The target is an odorant-binding protein from Braconidae.

Target sequence: MAKFLLSFVNILLLVAYVQSGPVPEEFLDVQPTIRATCVKESGIPSEDLVNKAAKGEFTDDPQLKCYLKCIFDQFRLVSKRGINFDAMLALSPPSMKESATKMIKECRETKGKEGDLCDLSYEVTKCLYNSNPETYFIL

Starting nanobody, numbered sequentially along the chain: EVQLVESGGGLVQPGRSLTLSCAASGFPFSSFMMGWYRQAPGKQRELVAAIFGDTPYYADSVKGRFTISRDNAKNSIYLQMNSLRPEDTALYYCAALKLDEGLRRYWGQGTQVTVSS

Here is the predicted structure of the unmutated complex.
Amino acid sequence: MAKFLLSFVNILLLVAYVQSGPVPEEFLDVQPTIRATCVKESGIPSEDLVNKAAKGEFTDDPQLKCYLKCIFDQFRLVSKRGINFDAMLALSPPSMKESATKMIKECRETKGKEGDLCDLSYEVTKCLYNSNPETYFIL
Amino acid sequence: EVQLVESGGGLVQPGRSLTLSCAASGFPFSSFMMGWYRQAPGKQRELVAAIFGDTPYYADSVKGRFTISRDNAKNSIYLQMNSLRPEDTALYYCAALKLDEGLRRYWGQGTQVTVSS
Repeated sequence: MAKFLLSFVNILLLVAYVQSGPVPEEFLDVQPTIRATCVKESGIPSEDLVNKAAKGEFTDDPQLKCYLKCIFDQFRLVSKRGINFDAMLALSPPSMKESATKMIKECRETKGKEGDLCDLSYEVTKCLYNSNPETYFIL
Repeated sequence: EVQLVESGGGLVQPGRSLTLSCAASGFPFSSFMMGWYRQAPGKQRELVAAIFGDTPYYADSVKGRFTISRDNAKNSIYLQMNSLRPEDTALYYCAALKLDEGLRRYWGQGTQVTVSS
């Protein structure tokens, strides 16, 4: 009895630690509002695809791509000129500045389909994940 | 520079209503995310409601009872609080955040809402 209970408790603790990616404390209070805004704007039918992308599973879905563009748009990180990586670095939390500098250096030349800012945002997001999965997060 | 002034707090009985107001100055109001936060004694500050552009968000604990609104001409946000419960007792803060300016948050001094029988 005691050995099974102790083992069961350890399994539950491990499952709790494997939850979705770490949104920095600086974003926690704004995340729900930004997510609600971009779910509405993108028309994405559920948060399932967003939650998968937060874990590095990037479904090739047009609404997910435009959700990610909407996120960048809220921070004024995307325009007809592309992604503003300098502003992205400036917005990064102090605890992440070193990691963010490396990720942005690696991803600065990322291209999307010509004239498609949703696709550009998607490709940049994938690059950021691949560069540093442990620091990567999405709202 | 940035100033946020809350008003409308008070002591009310359960089931009653209050409207909180927040007047803003010193920034381009229409480009900011605006919100209401609350902090009860011994608890962490929590988001109650926020509005960005035309899109409102509500915490689950207040959804259906509270309504946030924005008047850009008056540089103001409002929180209509209906069906108040003792659990809504807190110091309510207005907050402003421009997302493209480093996530810096500006806070008002707060207005007390007390719901007791």

All structures and binding effects described here are computed predictions rather than measurements.

## Variant 1: S31W+L103Y+R105N

In the binder's CDR1, Ser31 grazes target Arg76. In CDR3, Leu103 lies against target Glu26, Phe27 and Phe75, while Arg105 hydrogen-bonds to the Glu26 backbone and forms a salt bridge with target Asp29. The variant comes out behind the starting design in the prediction. It has no reliable pose, and no single change can be blamed. The start remains the working design.

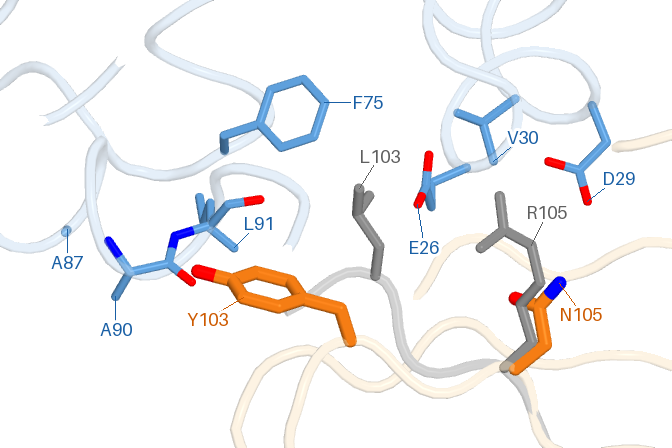
L103Y and R105N are overlaid on the earlier pose near target Glu26, Asp29 and Phe75, with old side chains gray, new ones orange and target residues blue. These views use one predicted model apiece and draw its polar contacts as dashes; the discussion ignores those that don't recur across predictions.

## Variant 2: T55H+L99F+E101Y

Binder Thr55, in CDR2, touches target Ala36 and Thr37. In CDR3, Leu99 meets target Ile34, Gln74 and Phe75, and Glu101 has no lasting partner. Predicted affinity decreases. Larger rings at 55 and 99 may crowd the target helices, but the binder's placement is too uncertain to tell.

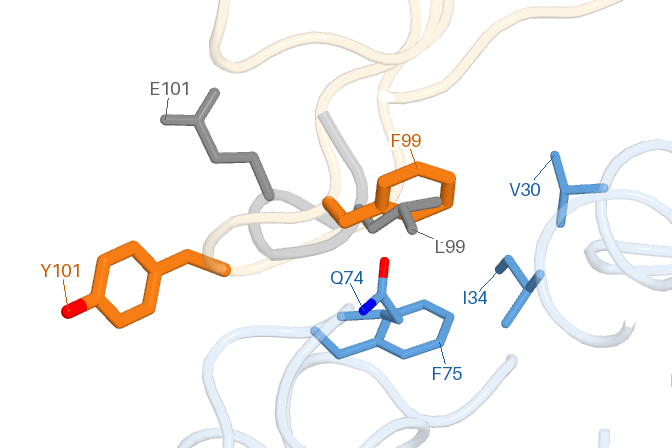
L99F and E101Y are shown with target Val30, Ile34, Gln74 and Phe75.

## Variant 3: L103K

Lysine replaces the binder leucine that contacts target Glu26, Phe27 and Phe75. The calculation disfavors the change and yields no dependable pose. A charged group is probably a poor neighbor for the phenylalanine rings.

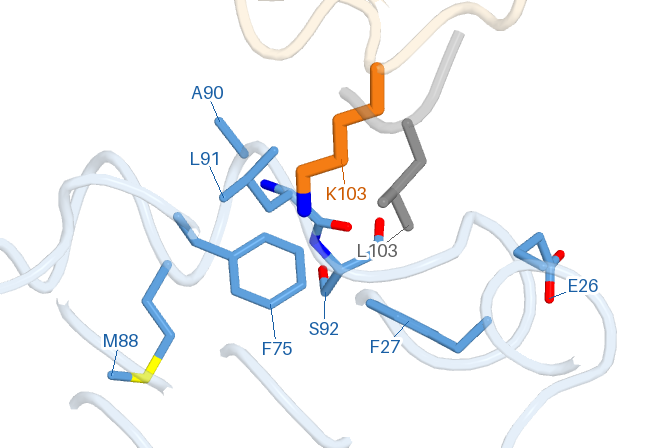
L103K is overlaid on the earlier pose beside target Glu26, Phe27 and Phe75.

## Variant 4: R105I

Binder Arg105, partner of target Asp29 and the Glu26 backbone, becomes isoleucine. Predicted affinity decreases relative to the working design. The new contacts are uncertain, but a hydrocarbon side chain can supply neither the salt bridge nor the hydrogen bond, which plausibly explains the loss.

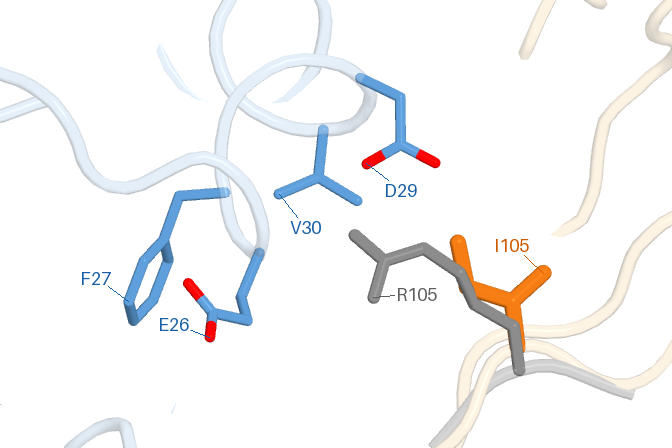
R105I is overlaid on the earlier pose near target Glu26 and Asp29.

## Variant 5: G102Q

Gly102 in the binder's CDR3 only brushes target Leu91. With glutamine there, predicted affinity is essentially unchanged, and the working design keeps glycine. No trustworthy pose shows what the added side chain does.

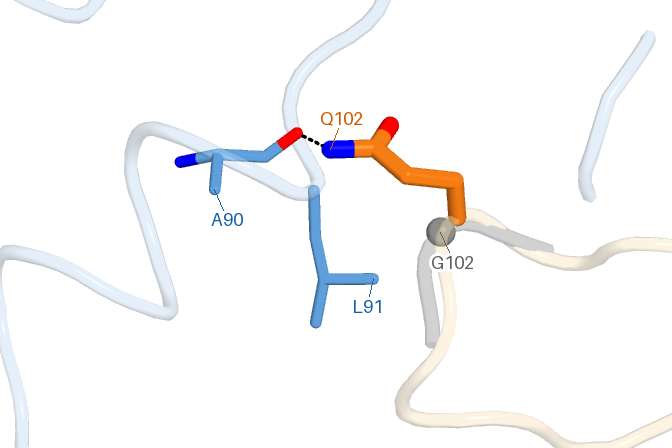
G102Q is shown with target Ala90 and Leu91.

## Variant 6: D100K

Binder Asp100, in CDR3, rests against target Arg76 and forms a salt bridge with it. Lysine comes out behind in the prediction. It may give up the bridge without adding useful packing, although the lack of a settled pose leaves this open.

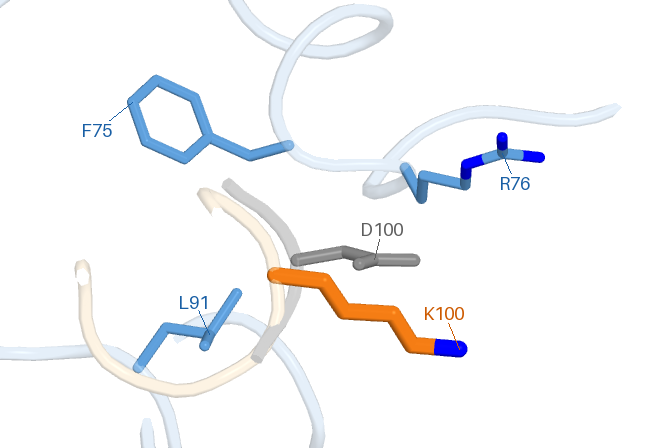
D100K is shown with target Phe75, Arg76 and Leu91.

## Variant 7: M33Y

Met33 in the binder's CDR1 covers Val30, Thr33 and Ile34 on a target helix. The calculation rates tyrosine about equally, so methionine stays. The ring reaches target Thr33 and Ile34 but not Val30, and framework Tyr37 stops packing against target Asp29. Another largely nonpolar side chain appears tolerable here.

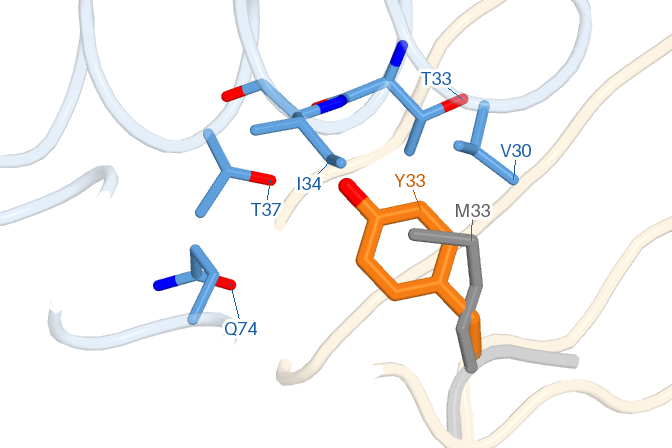
M33Y is shown with target Val30, Thr33 and Ile34.

## Variant 8: D100W

Tryptophan replaces the binder aspartate that pairs with target Arg76. Predicted affinity increases greatly, and this variant becomes the working design. Trp100 still lies against Arg76, without a salt bridge, while binder Leu97 loses its packing against target Val30. A broad aromatic face suits arginine's flat, cationic end, and may be worth more here than the charge pair.

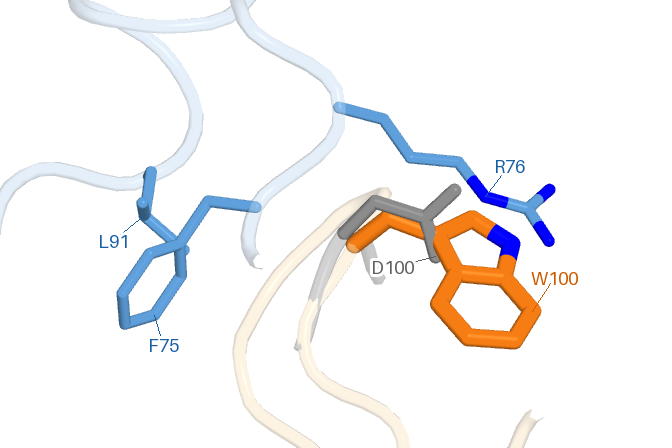
D100W is shown beside target Phe75, Arg76 and Leu91.

## Variant 9: R105K

This change keeps the positive charge of binder Arg105, which engages target Asp29 and the Glu26 backbone. It is disfavored by the calculation. Lysine retains the salt bridge but loses the backbone hydrogen bond, suggesting that arginine's branched hydrogen-bonding group matters beyond its charge.

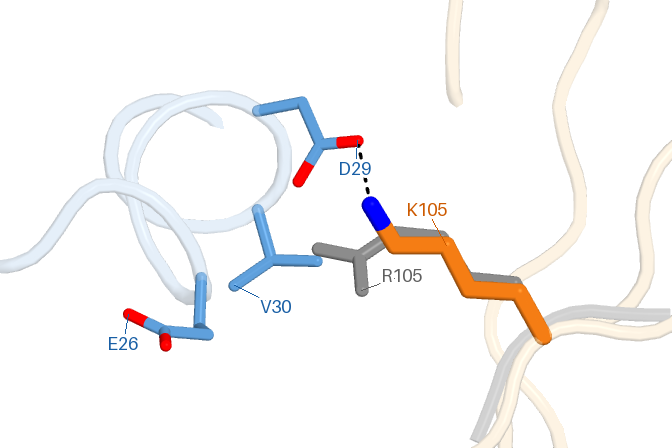
R105K is shown with target Glu26, Asp29 and Val30.

## Variant 10: Y57S

Tyr57 in the binder's CDR2 leans on target Pro32 and Thr33. Serine comes out ahead in the prediction and is carried forward. It keeps only the Thr33 contact, while framework Leu47 now meets target Asp29. Removing the ring may let the helix settle closer to the framework.

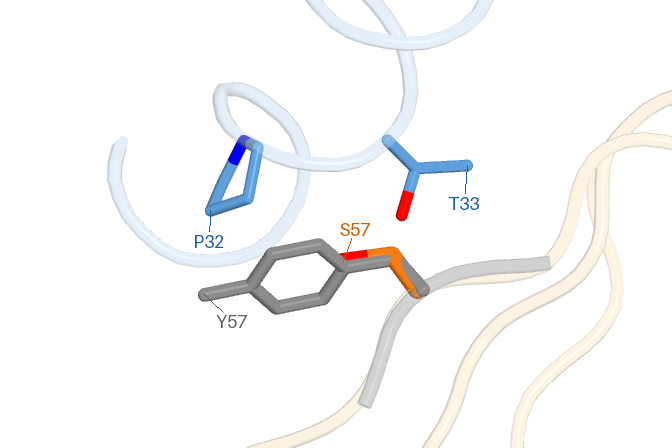
Y57S is shown beside target Pro32 and Thr33.

## Variant 11: F52L+T55V+L97I

In the binder's CDR2, Phe52 touches target Gln74, and Thr55 touches target Ala36 and Thr37. Leu97 in CDR3 only skims target Asp29 and Val30. The calculation favors the combination, and all three changes enter the working design.

Leu52 now reaches target Ile34 and Thr37 as well as Gln74, Val55 keeps the threonine's partners, and Ile97 sits against Val30. These aliphatic side chains probably fit the helical surface more closely, though their contributions cannot be separated.

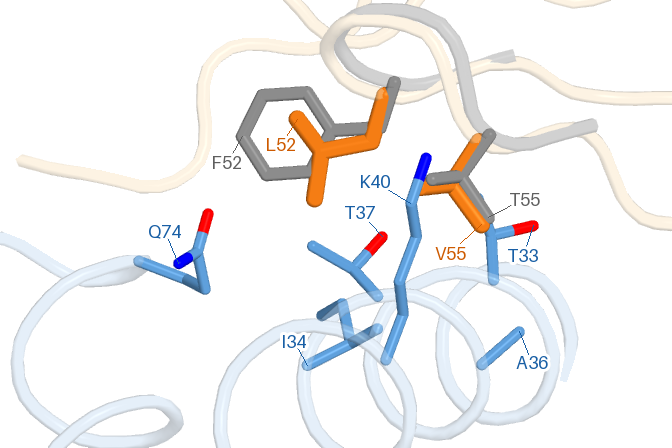
F52L and T55V are shown with target Ile34, Ala36, Thr37 and Gln74.

## Variant 12: W100R

Binder Trp100, which lies against target Arg76, becomes arginine. Predicted affinity stays about level, and tryptophan is retained. Arg100 packs against Arg76 despite their like charges, and binder Glu101 gains a salt bridge to that target residue. Packing between flat groups, together with the new bridge, may offset the repulsion.

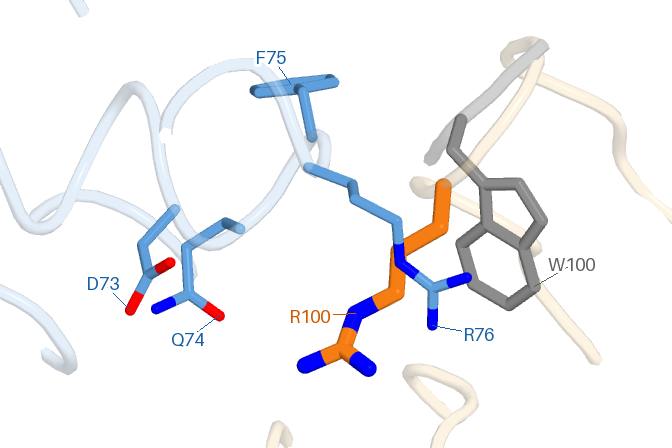
W100R is shown with target Asp73, Gln74, Phe75 and Arg76.

## Variant 13: M33E

Glutamate replaces the binder methionine that spans target Val30, Thr33 and Ile34. The variant falls behind the working design in the prediction. The Ile34 contact disappears, although binder Ser57 gains target Pro32 and binder Leu99 gains target Val30. Pulling a carboxylate out of water onto this mostly nonpolar patch is probably costly.

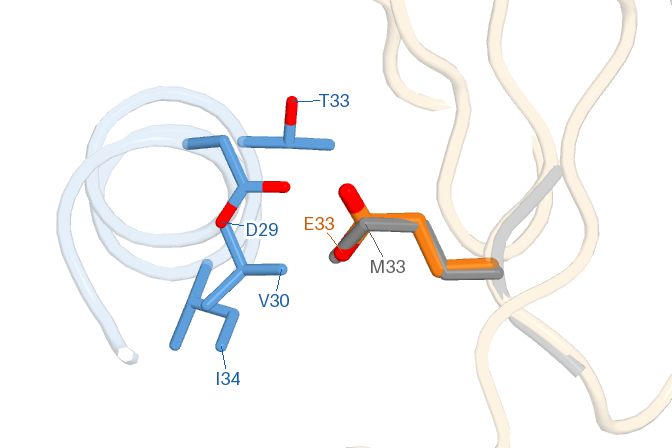
M33E is shown with target Asp29, Val30, Thr33 and Ile34.

## Variant 14: R105N

Here asparagine is tried on its own in place of binder Arg105, which holds target Asp29 and the Glu26 backbone. Predicted affinity decreases. Asn105 makes no persistent contact, probably because it is short and uncharged. Binder Ser57 and Leu99 again pick up target Pro32 and Val30, respectively, apparently without compensating.

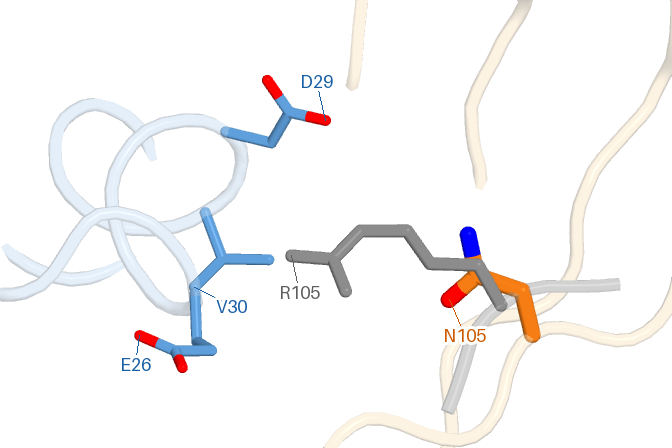
R105N is shown near target Glu26, Asp29 and Val30.

## Variant 15: P56A+S57R+L99D

Binder Pro56 grazes target Ala36, Ser57 touches target Thr33, and Leu99 sits among target Ile34, Gln74 and Phe75. The calculation strongly disfavors this variant.

Ala56 has no stable partner, Arg57 spreads over target Pro32, Thr33 and Ala36, and binder Val55 gains target Lys40. Asp99 makes only glancing contact with target Phe75 and Arg76. Exchanging leucine's nonpolar packing for a charge is a likely cause, but that change is not tested alone.

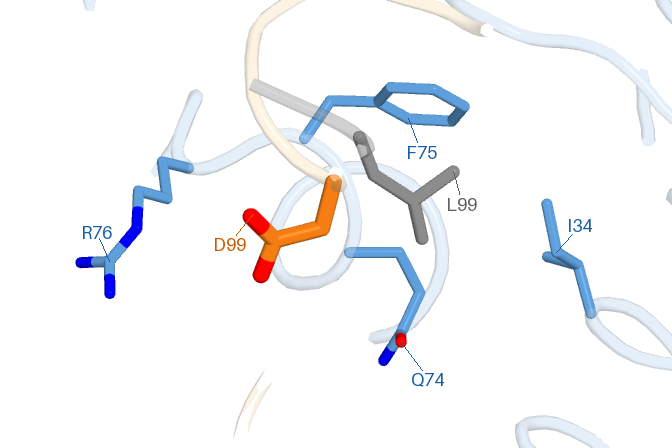
L99D is shown with target Ile34, Gln74, Phe75 and Arg76.

## Variant 16: V55H+S57M+W100Y

In the working design, Val55 contacts target Ala36 and Thr37, Ser57 contacts target Thr33, and Trp100 contacts target Arg76. Predicted affinity decreases sharply.

The binder shifts, leaving His55 just within reach of Arg76, while Met57 stays on Thr33. Tyr100 hydrogen-bonds to the target's Phe75 backbone and lies against its Ala87 and Ala90. Binder Leu47 gains target Val30 and Thr33, and Leu52 gains target Arg76, but binder Met33 loses its hold on the helix. That loss may explain the result, though which change drives the shift is unresolved.

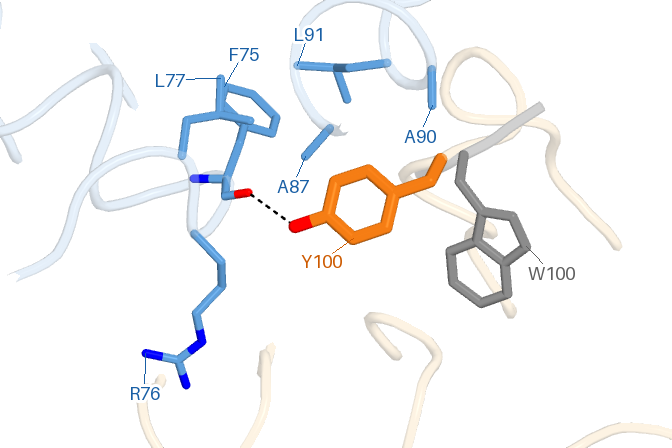
W100Y is shown near target Phe75, Arg76, Ala87 and Ala90, with the old binder overlaid on the new pose.

## Variant 17: L52I+I97W+L99V

Binder Leu52 touches target Ile34, Thr37 and Gln74, Ile97 touches target Val30, and Leu99 touches target Ile34, Gln74 and Phe75. The variant comes out far behind in the prediction.

Ile52 now meets target Thr33 and Ile34, Trp97 stays on Val30, and Val99 keeps only Phe75. Neither 52 nor 99 still links Ile34 to Gln74, which may be the main cost, although tryptophan's bulk could also contribute.

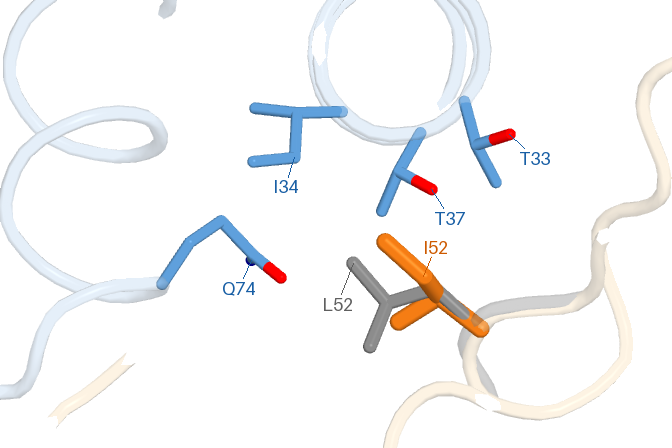
L52I is shown with target Thr33, Ile34, Thr37 and Gln74.

## The final design and the target's preferences

The best design overall is variant 11, which carries F52L+T55V+Y57S+L97I+D100W. It comes out far ahead of the start in the prediction, and its interface is modelled with confidence.

Final sequence: EVQLVESGGGLVQPGRSLTLSCAASGFPFSSFMMGWYRQAPGKQRELVAAILGDVPSYADSVKGRFTISRDNAKNSIYLQMNSLRPEDTALYYCAAIKLWEGLRRYWGQGTQVTVSS

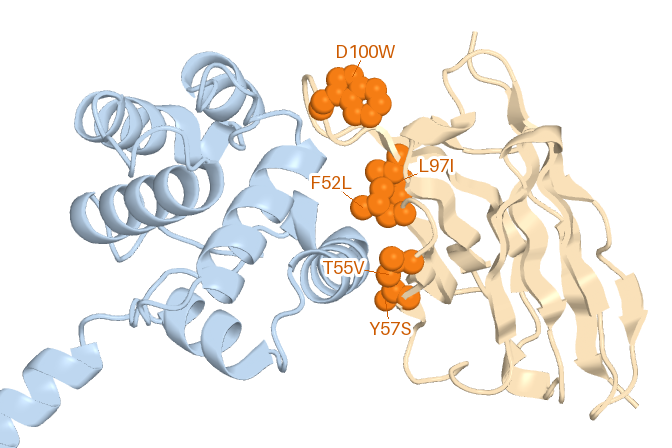
The final complex is shown with the target pale blue, the binder pale orange and side chains that differ from the start as orange spheres.

The predictions favor a largely nonpolar binder surface along the target helix from Val30 to Thr37, supplied by Met33, Ala50, Val55 and Ile97. Binder leucines at 52 and 99 link target Ile34 to the region around Gln74 and Phe75, and Leu103 covers target Phe27. The preferences at 52, 55, 97 and 99 rest only on combined changes.

Around this surface, the calculation favors arginine at binder position 105 for target Asp29 and the Glu26 backbone, with framework Tyr37 and Leu47 also meeting Asp29. It prefers the small serine to tyrosine at 57. At 100 it favors a large, flat group against target Arg76, with tryptophan and arginine about equal.

The predictions argue against glutamate at binder position 33, lysine at 100 or 103, and every tested replacement of Arg105, even lysine. The largest predicted losses accompany combinations that shorten Leu99 or move Met33 off the target helix.